Redesigning a minibinder against a histidine phosphatase family protein

The target is a histidine phosphatase family protein from a Chloroflexota bacterium.

Target sequence: MKTLVIVRHAKSSWENPGLSDHQRPLSKRGLKDAPLMGARLAESGPPVDRVISSSATRALTTAELVTHEMGLPWDEIQIEDALYHATEEDMIDLINEQDDYLDGLMLFGHNPGMTYLVNDLSDLDLDNLPTSGVAVLQFDVNSWSEIGDGIALAAEIDYPKKDR

Starting minibinder: MSPYLGFESAEDALEAFAEQLARYPDDEEARASLRPLRRAVYRRYHASGGDDPEVRAELFRLFERLDELDEEAQ

Every structure here is computed, and the effect of each swap is inferred from how a prediction rates the interface, not measured.

We begin with R35→V, R39→K and R65→M in the binder, which together are predicted to destabilize the complex. In the starting design, our reference for now, R35 hydrogen-bonds to the backbone of target D127, R39 grazes target Y116, and R65 lies against target W14. Valine has no side-chain donor to replace that hydrogen bond, which may matter. But the variant cannot be placed reliably on the target, so we have no new contacts to inspect. The reference stays.

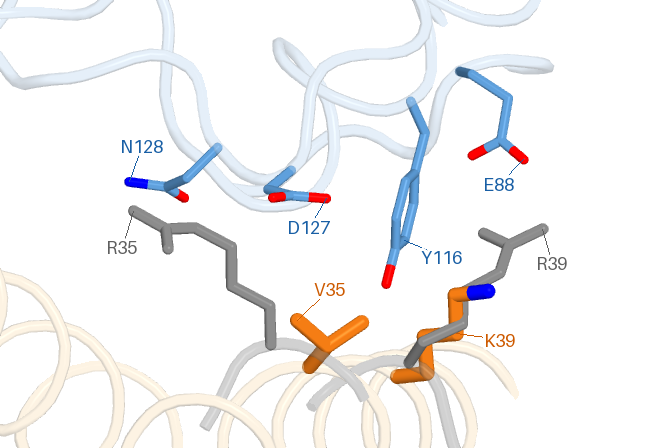
R35→V and R39→K near target Y116, D127 and N128, with old side chains in gray, new ones in orange and target residues in blue. Throughout, dashed lines are the polar contacts of just the one model drawn; the text follows the consensus of the predictions, so the two can differ.

The next step combines S9→T, H46→V and E68→D, and it is predicted to boost binding. Binder position 9, in a loop, makes no steady contact either way. On helix 2, H46 rested on target T87, which the valine only brushes. On helix 3, the shorter D68 keeps the glutamate's salt bridge to target K11 and hydrogen bond to W14, and adds a salt bridge to target R8. An acid serving two positive groups is a plausible gain, though we cannot separate it from its companions. All three swaps enter the reference.

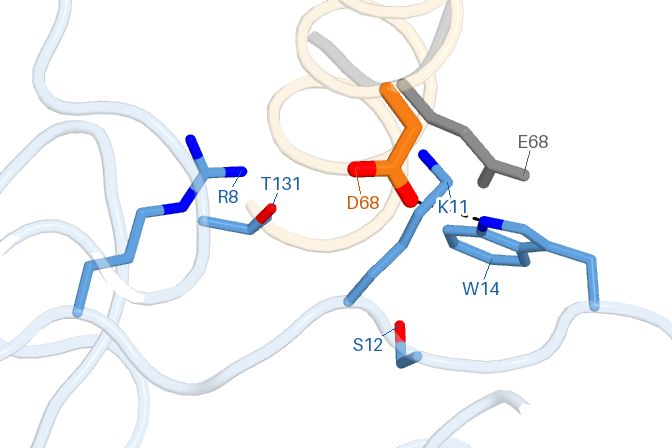
E68→D among target R8, K11, S12 and W14.

Now take R38→G with E72→D. The pair is predicted to stabilize the complex greatly. Binder R38 only skimmed target Y116, D127 and N128, and glycine makes no steady contact. D72 keeps the salt bridge to target K11, while binder D68 gains a backbone hydrogen bond to that lysine. Perhaps shorter acids let the helix settle closer, or perhaps the arginine was in the way; these modest changes hardly explain so large an effect. We carry both swaps forward.

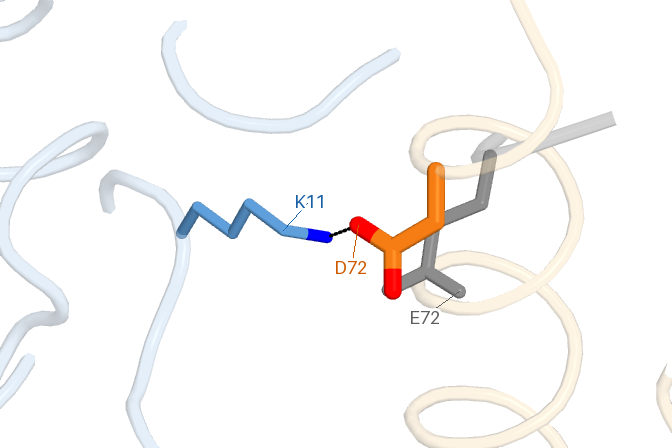
E72→D beside target K11.

What if both acids are lengthened again, with D68→E and D72→E? That is predicted to diminish binding. Both aspartates formed salt bridges with target K11. Now E68 holds only target W14, and E72 scarcely reaches the lysine. The charges are the same, so the likely issue is geometry: one extra carbon puts each carboxylate somewhere else. We keep the aspartates.

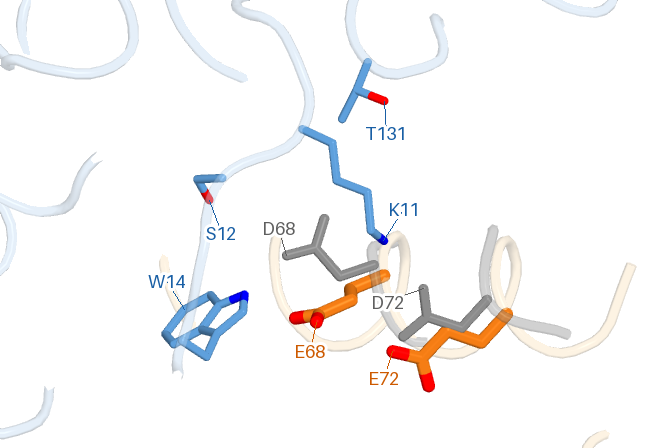
D68→E and D72→E with target K11, S12, W14 and T131.

With D67→G and E71→M, the complex is predicted to be strongly destabilized. In the reference, binder D67 forms a salt bridge with target R8, and E71 hydrogen-bonds to both the side chain and the backbone of target T131. Neither replacement offers a carboxylate, and glycine also tends to loosen a helix. Any of this could contribute, but no trustworthy binding arrangement emerges, and the reference stands.

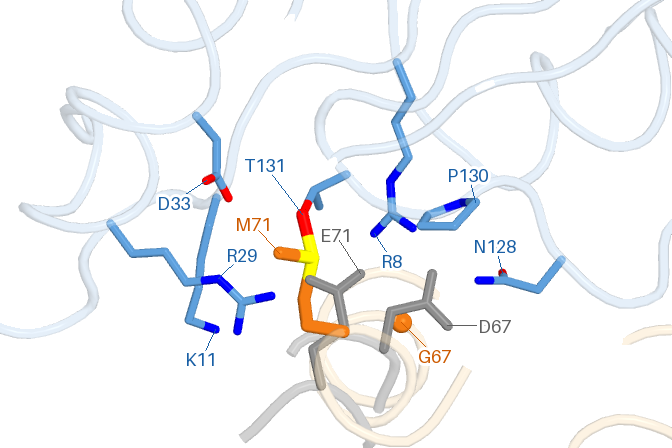
D67→G and E71→M near target R8, P130 and T131.

Staying on helix 3, F60→I and E64→H are predicted to diminish binding sharply. Binder F60 spreads its ring across target H85, A86, N111 and P112. E64 forms salt bridges with target R24 and R58 and a hydrogen bond with S12. A branched isoleucine cannot offer the same flat face, and histidine lacks the negative charge, so both are suspects. The new placement is too uncertain to read, and we keep neither.

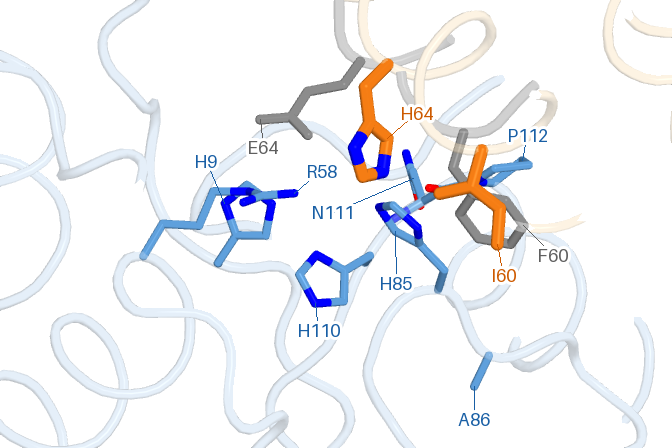
F60→I and E64→H, with the variant laid onto the earlier design's pose, near target R58, H85, N111 and P112.

Next come V41→F and D68→E, and their predicted effect is a large destabilization. Binder position 41 has no steady target contact with either side chain. E68 picks up hydrogen bonds to target S12, yet again loses the aspartate's salt bridge to K11. So extra hydrogen bonds do not guarantee a gain. The bulky phenylalanine might also disturb the binder's own packing, which target contacts would not reveal. The reference is unchanged.

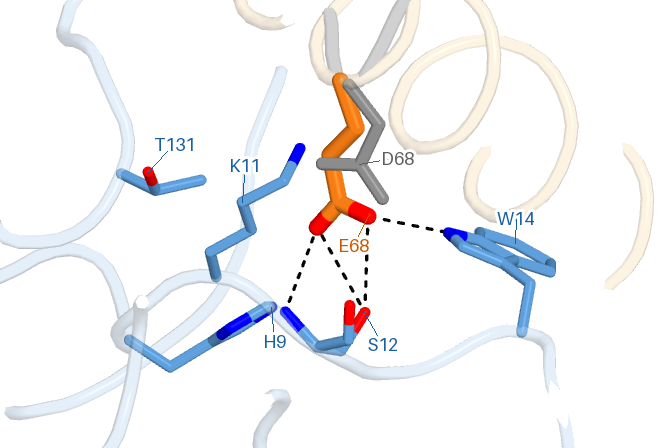
D68→E with target K11, S12 and W14.

Here is a step on helices 1 and 2: E15→R with E28→A. It is predicted to stabilize the complex. Neither binder position makes steady contact with the target, before or after. Elsewhere, binder F60 adds target H110 to its neighbors, and binder R56 stops leaning on target H85. The binder becomes less negative, and alanine suits a helix, so an indirect effect is conceivable, but the contacts give no clear explanation. This becomes our reference.

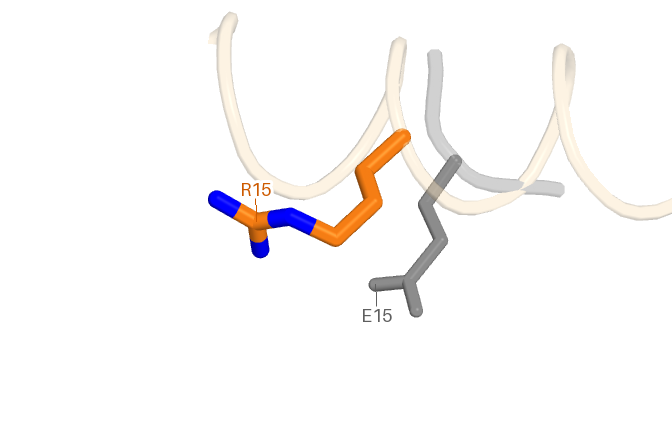
E15→R, with no target residue close enough to be drawn.

Pairing R65→M with D67→T is predicted to diminish binding substantially. Methionine lies against target W14 much as the arginine did. T67 still hydrogen-bonds to target R8 and now touches N128, but a neutral hydroxyl cannot make the aspartate's salt bridge. Binder D68 also loses its salt bridge to target K11. Weaker charge pairing along this stretch is a reasonable reading, although the methionine cannot be cleared. We drop both.

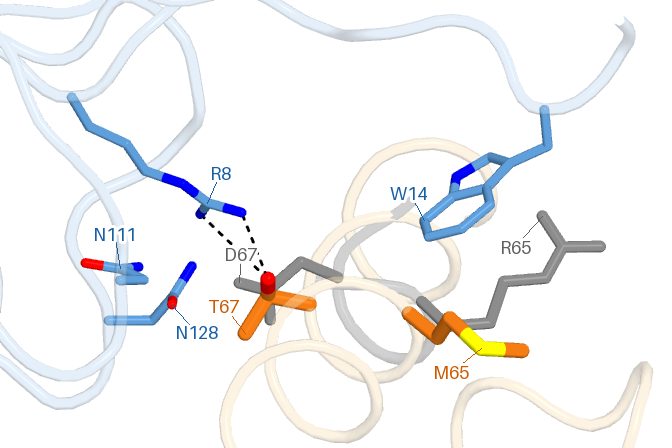
R65→M and D67→T near target R8, W14 and N128.

Now F60→I returns, this time with E71→D, and the pair is predicted to destabilize the complex severely. The binder gives up the ring that covered target H85, A86 and H110 through P112, and shortens the acid that held target T131. Aspartate may fall short of that threonine, even though shorter acids were welcome at 68 and 72. With no dependable model of the complex, that remains a guess. The reference holds.

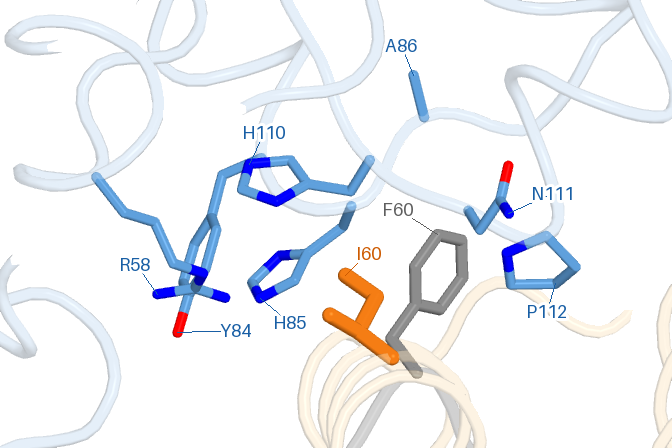
F60→I near target H85, A86, H110, N111 and P112.

Consider Y42→G together with E64→R. Binding is predicted to diminish. Binder Y42, on helix 2, lay across target T87, P112 and Y116 and hydrogen-bonded to E88. Glycine removes that whole side chain, while arginine at 64 would bring a positive charge toward target R24 and R58. The binder adopts a different pose, in which neither new residue makes steady contact. The outcome therefore describes another arrangement and says little about either position's individual worth. We stay with the reference.

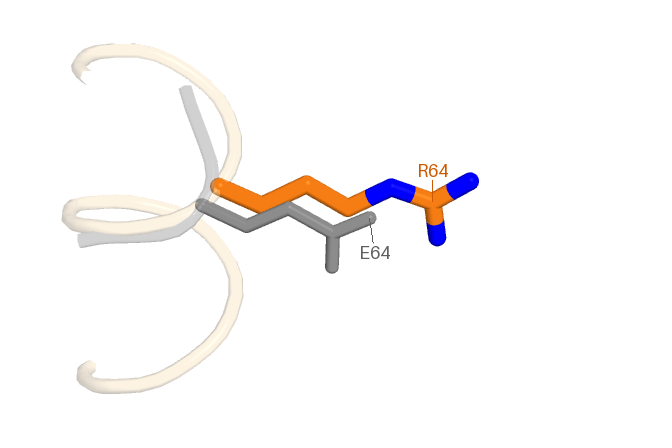
E64→R, with the old binder laid onto the new pose and no target residue close enough to be drawn.

Three swaps on helix 3, A57→L, F60→M and E71→R, are predicted to destabilize the complex markedly. Binder A57 just grazed target H85, whereas leucine presses against the charged D21. M60 reaches target Y84, H85 and H110 but lets go of A86, N111 and P112. R71 abandons target T131 and lies against K11, another positive residue. The new contacts look like poorer chemical matches, and none of these swaps is kept.

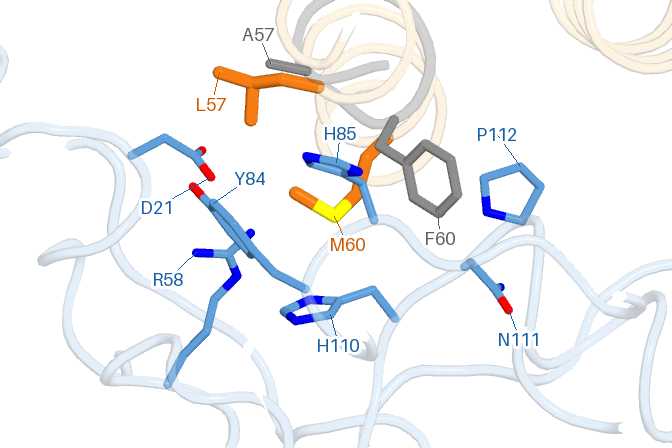
A57→L and F60→M near target D21, Y84, H85 and H110.

For R56→Q, A57→V and E64→Q, the prediction is greatly diminished binding. Binder Q56 preserves the arginine's hydrogen bond to the backbone of target H85 but loses the salt bridge to D90. V57 meets target D21, as the leucine did. Q64 makes hydrogen bonds to target R24 and R58 where glutamate made salt bridges. Neutralizing 64 also ends its like-charge encounter with D21, yet any relief is apparently outweighed. This suggests that the charges themselves matter, and the reference keeps them.

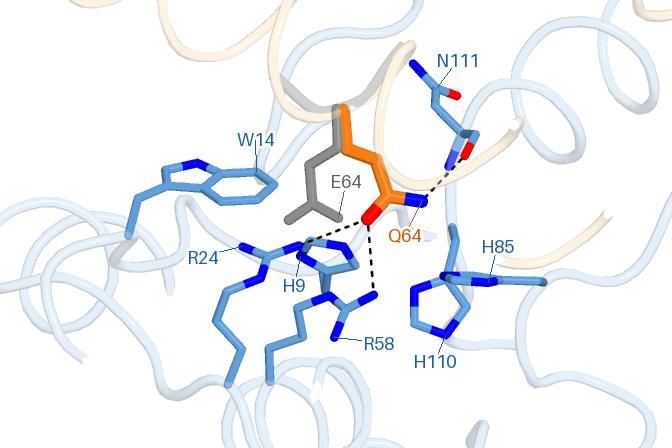
E64→Q among target R24, R58, H85 and N111.

Then we have F60→Y with D68→E, predicted to destabilize the complex considerably. Tyrosine retains most of the ring's contacts and adds hydrogen bonds to the backbone of target A86 and G113. E68 again gains bonds to target S12 while losing the salt bridge to K11. The hydroxyl may be awkward in a snug site, but every return to E68 has accompanied a predicted loss, so we cannot convict the tyrosine. Both are left out.

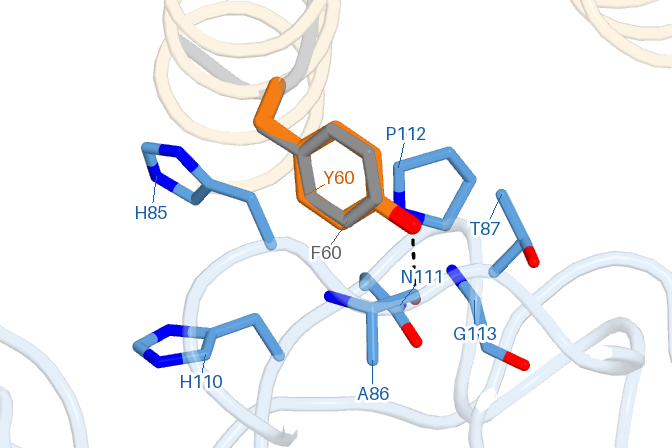
F60→Y beside target H85, A86, P112 and G113.

The swaps E64→T and Q74→E are predicted to diminish binding. Binder T64 still touches target W14, but the salt bridges to R24 and R58 and the hydrogen bond to S12 are gone. At the binder's tip, E74 turns a glancing contact with target K161 into a salt bridge. A pair on a flexible end probably cannot repay those lost in the middle of the interface. The reference remains.

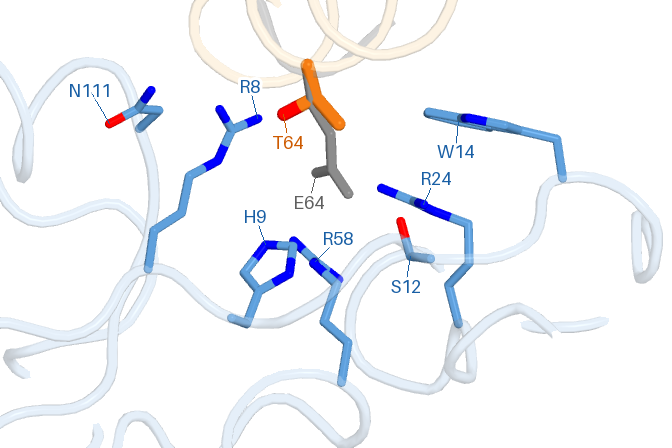
E64→T near target S12, W14, R24 and R58.

How about Y42→F and F60→L? Together they are predicted to destabilize the complex heavily. Binder position 42 loses the hydroxyl that bonded to target E88, and position 60 loses the ring that lay against target H85 and P112. These swaps look conservative, yet the binder no longer finds a convincing position on the target. Hydrophobic character alone seems insufficient at one or both sites, and we retain the original rings.

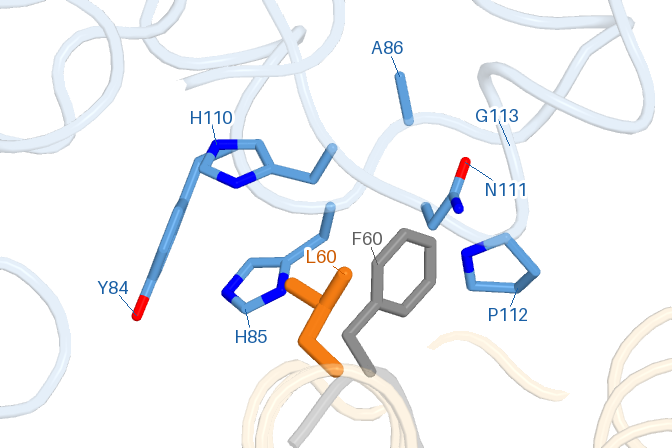
F60→L near target H85, H110, N111 and P112.

On helix 2, Y42→Q with V46→I is predicted to diminish binding steeply. Glutamine could in principle hydrogen-bond to target E88, but it lacks the tyrosine's broad surface for T87, P112 and Y116. Binder V46 rests on target T87 in the reference, and isoleucine might crowd that spot. The modelled placement is unreliable, so neither idea can be checked. We keep the reference.

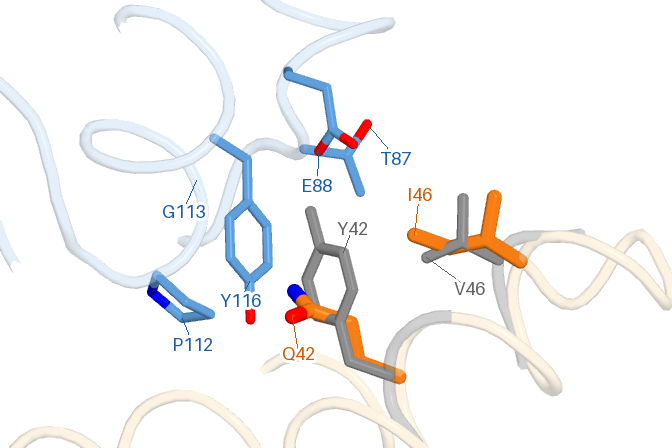
Y42→Q and V46→I, with the variant laid onto the earlier design's pose, near target T87, E88, P112 and Y116.

Combining Y42→E, R65→V and D67→W is predicted to destabilize the complex profoundly. Glutamate would face the like-charged target E88, valine has less reach toward target W14 than arginine, and tryptophan replaces the acid paired with target R8 with a bulky neutral ring. Each is a plausible cost, but no credible docking is obtained, and none is carried forward.

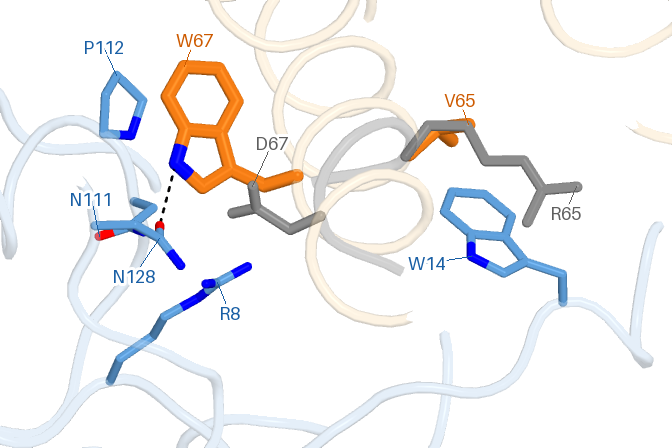
R65→V and D67→W near target R8, W14 and N128.

That leaves the reference as the best design overall. It carries S9→T, E15→R, E28→A, R38→G, H46→V, E68→D and E72→D. Its interface is modelled with confidence, and it is predicted to boost binding greatly over the start.

Final sequence: MSPYLGFETAEDALRAFAEQLARYPDDAEARASLRPLGRAVYRRYVASGGDDPEVRAELFRLFERLDDLDEDAQ

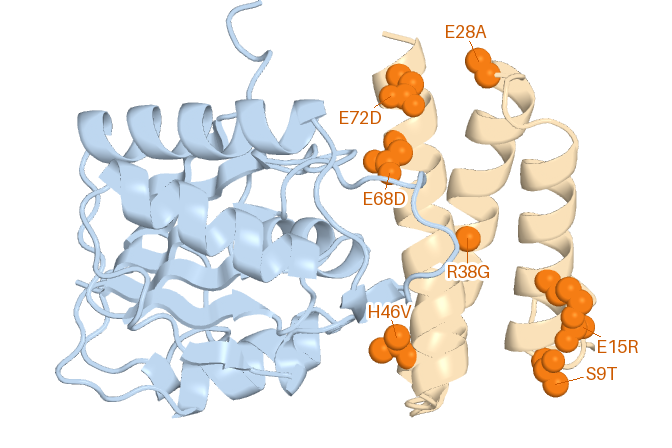
The whole final complex, with the target in pale blue, the binder in pale orange and side chains that differ from the start as orange spheres.

So what does this target want? Since swaps always came in groups, our answers are inferences. The predictions favor two aromatic anchors around target P112: binder Y42, with its hydroxyl toward target E88, and binder F60, covering target H85, A86, H110 and N111. Binder V46 against target T87 and binder F63 against P112 complete that patch, while binder R61 and R65 lie along target W14.

They also favor acids of particular lengths along helix 3: glutamate at 64 for target R24 and R58, aspartate at 67 for target R8, aspartates at 68 and 72 for target K11, and glutamate at 71 for target T131. Binder R56 supplies the opposite charge for target D90.

The predictions argue against replacing either aromatic anchor, neutralizing or reversing those charges, lengthening the acid at 68, and putting larger hydrophobic residues at 57 beside target D21. Above all, they favor preserving the existing rings and salt bridges over trading them for additional hydrogen bonds.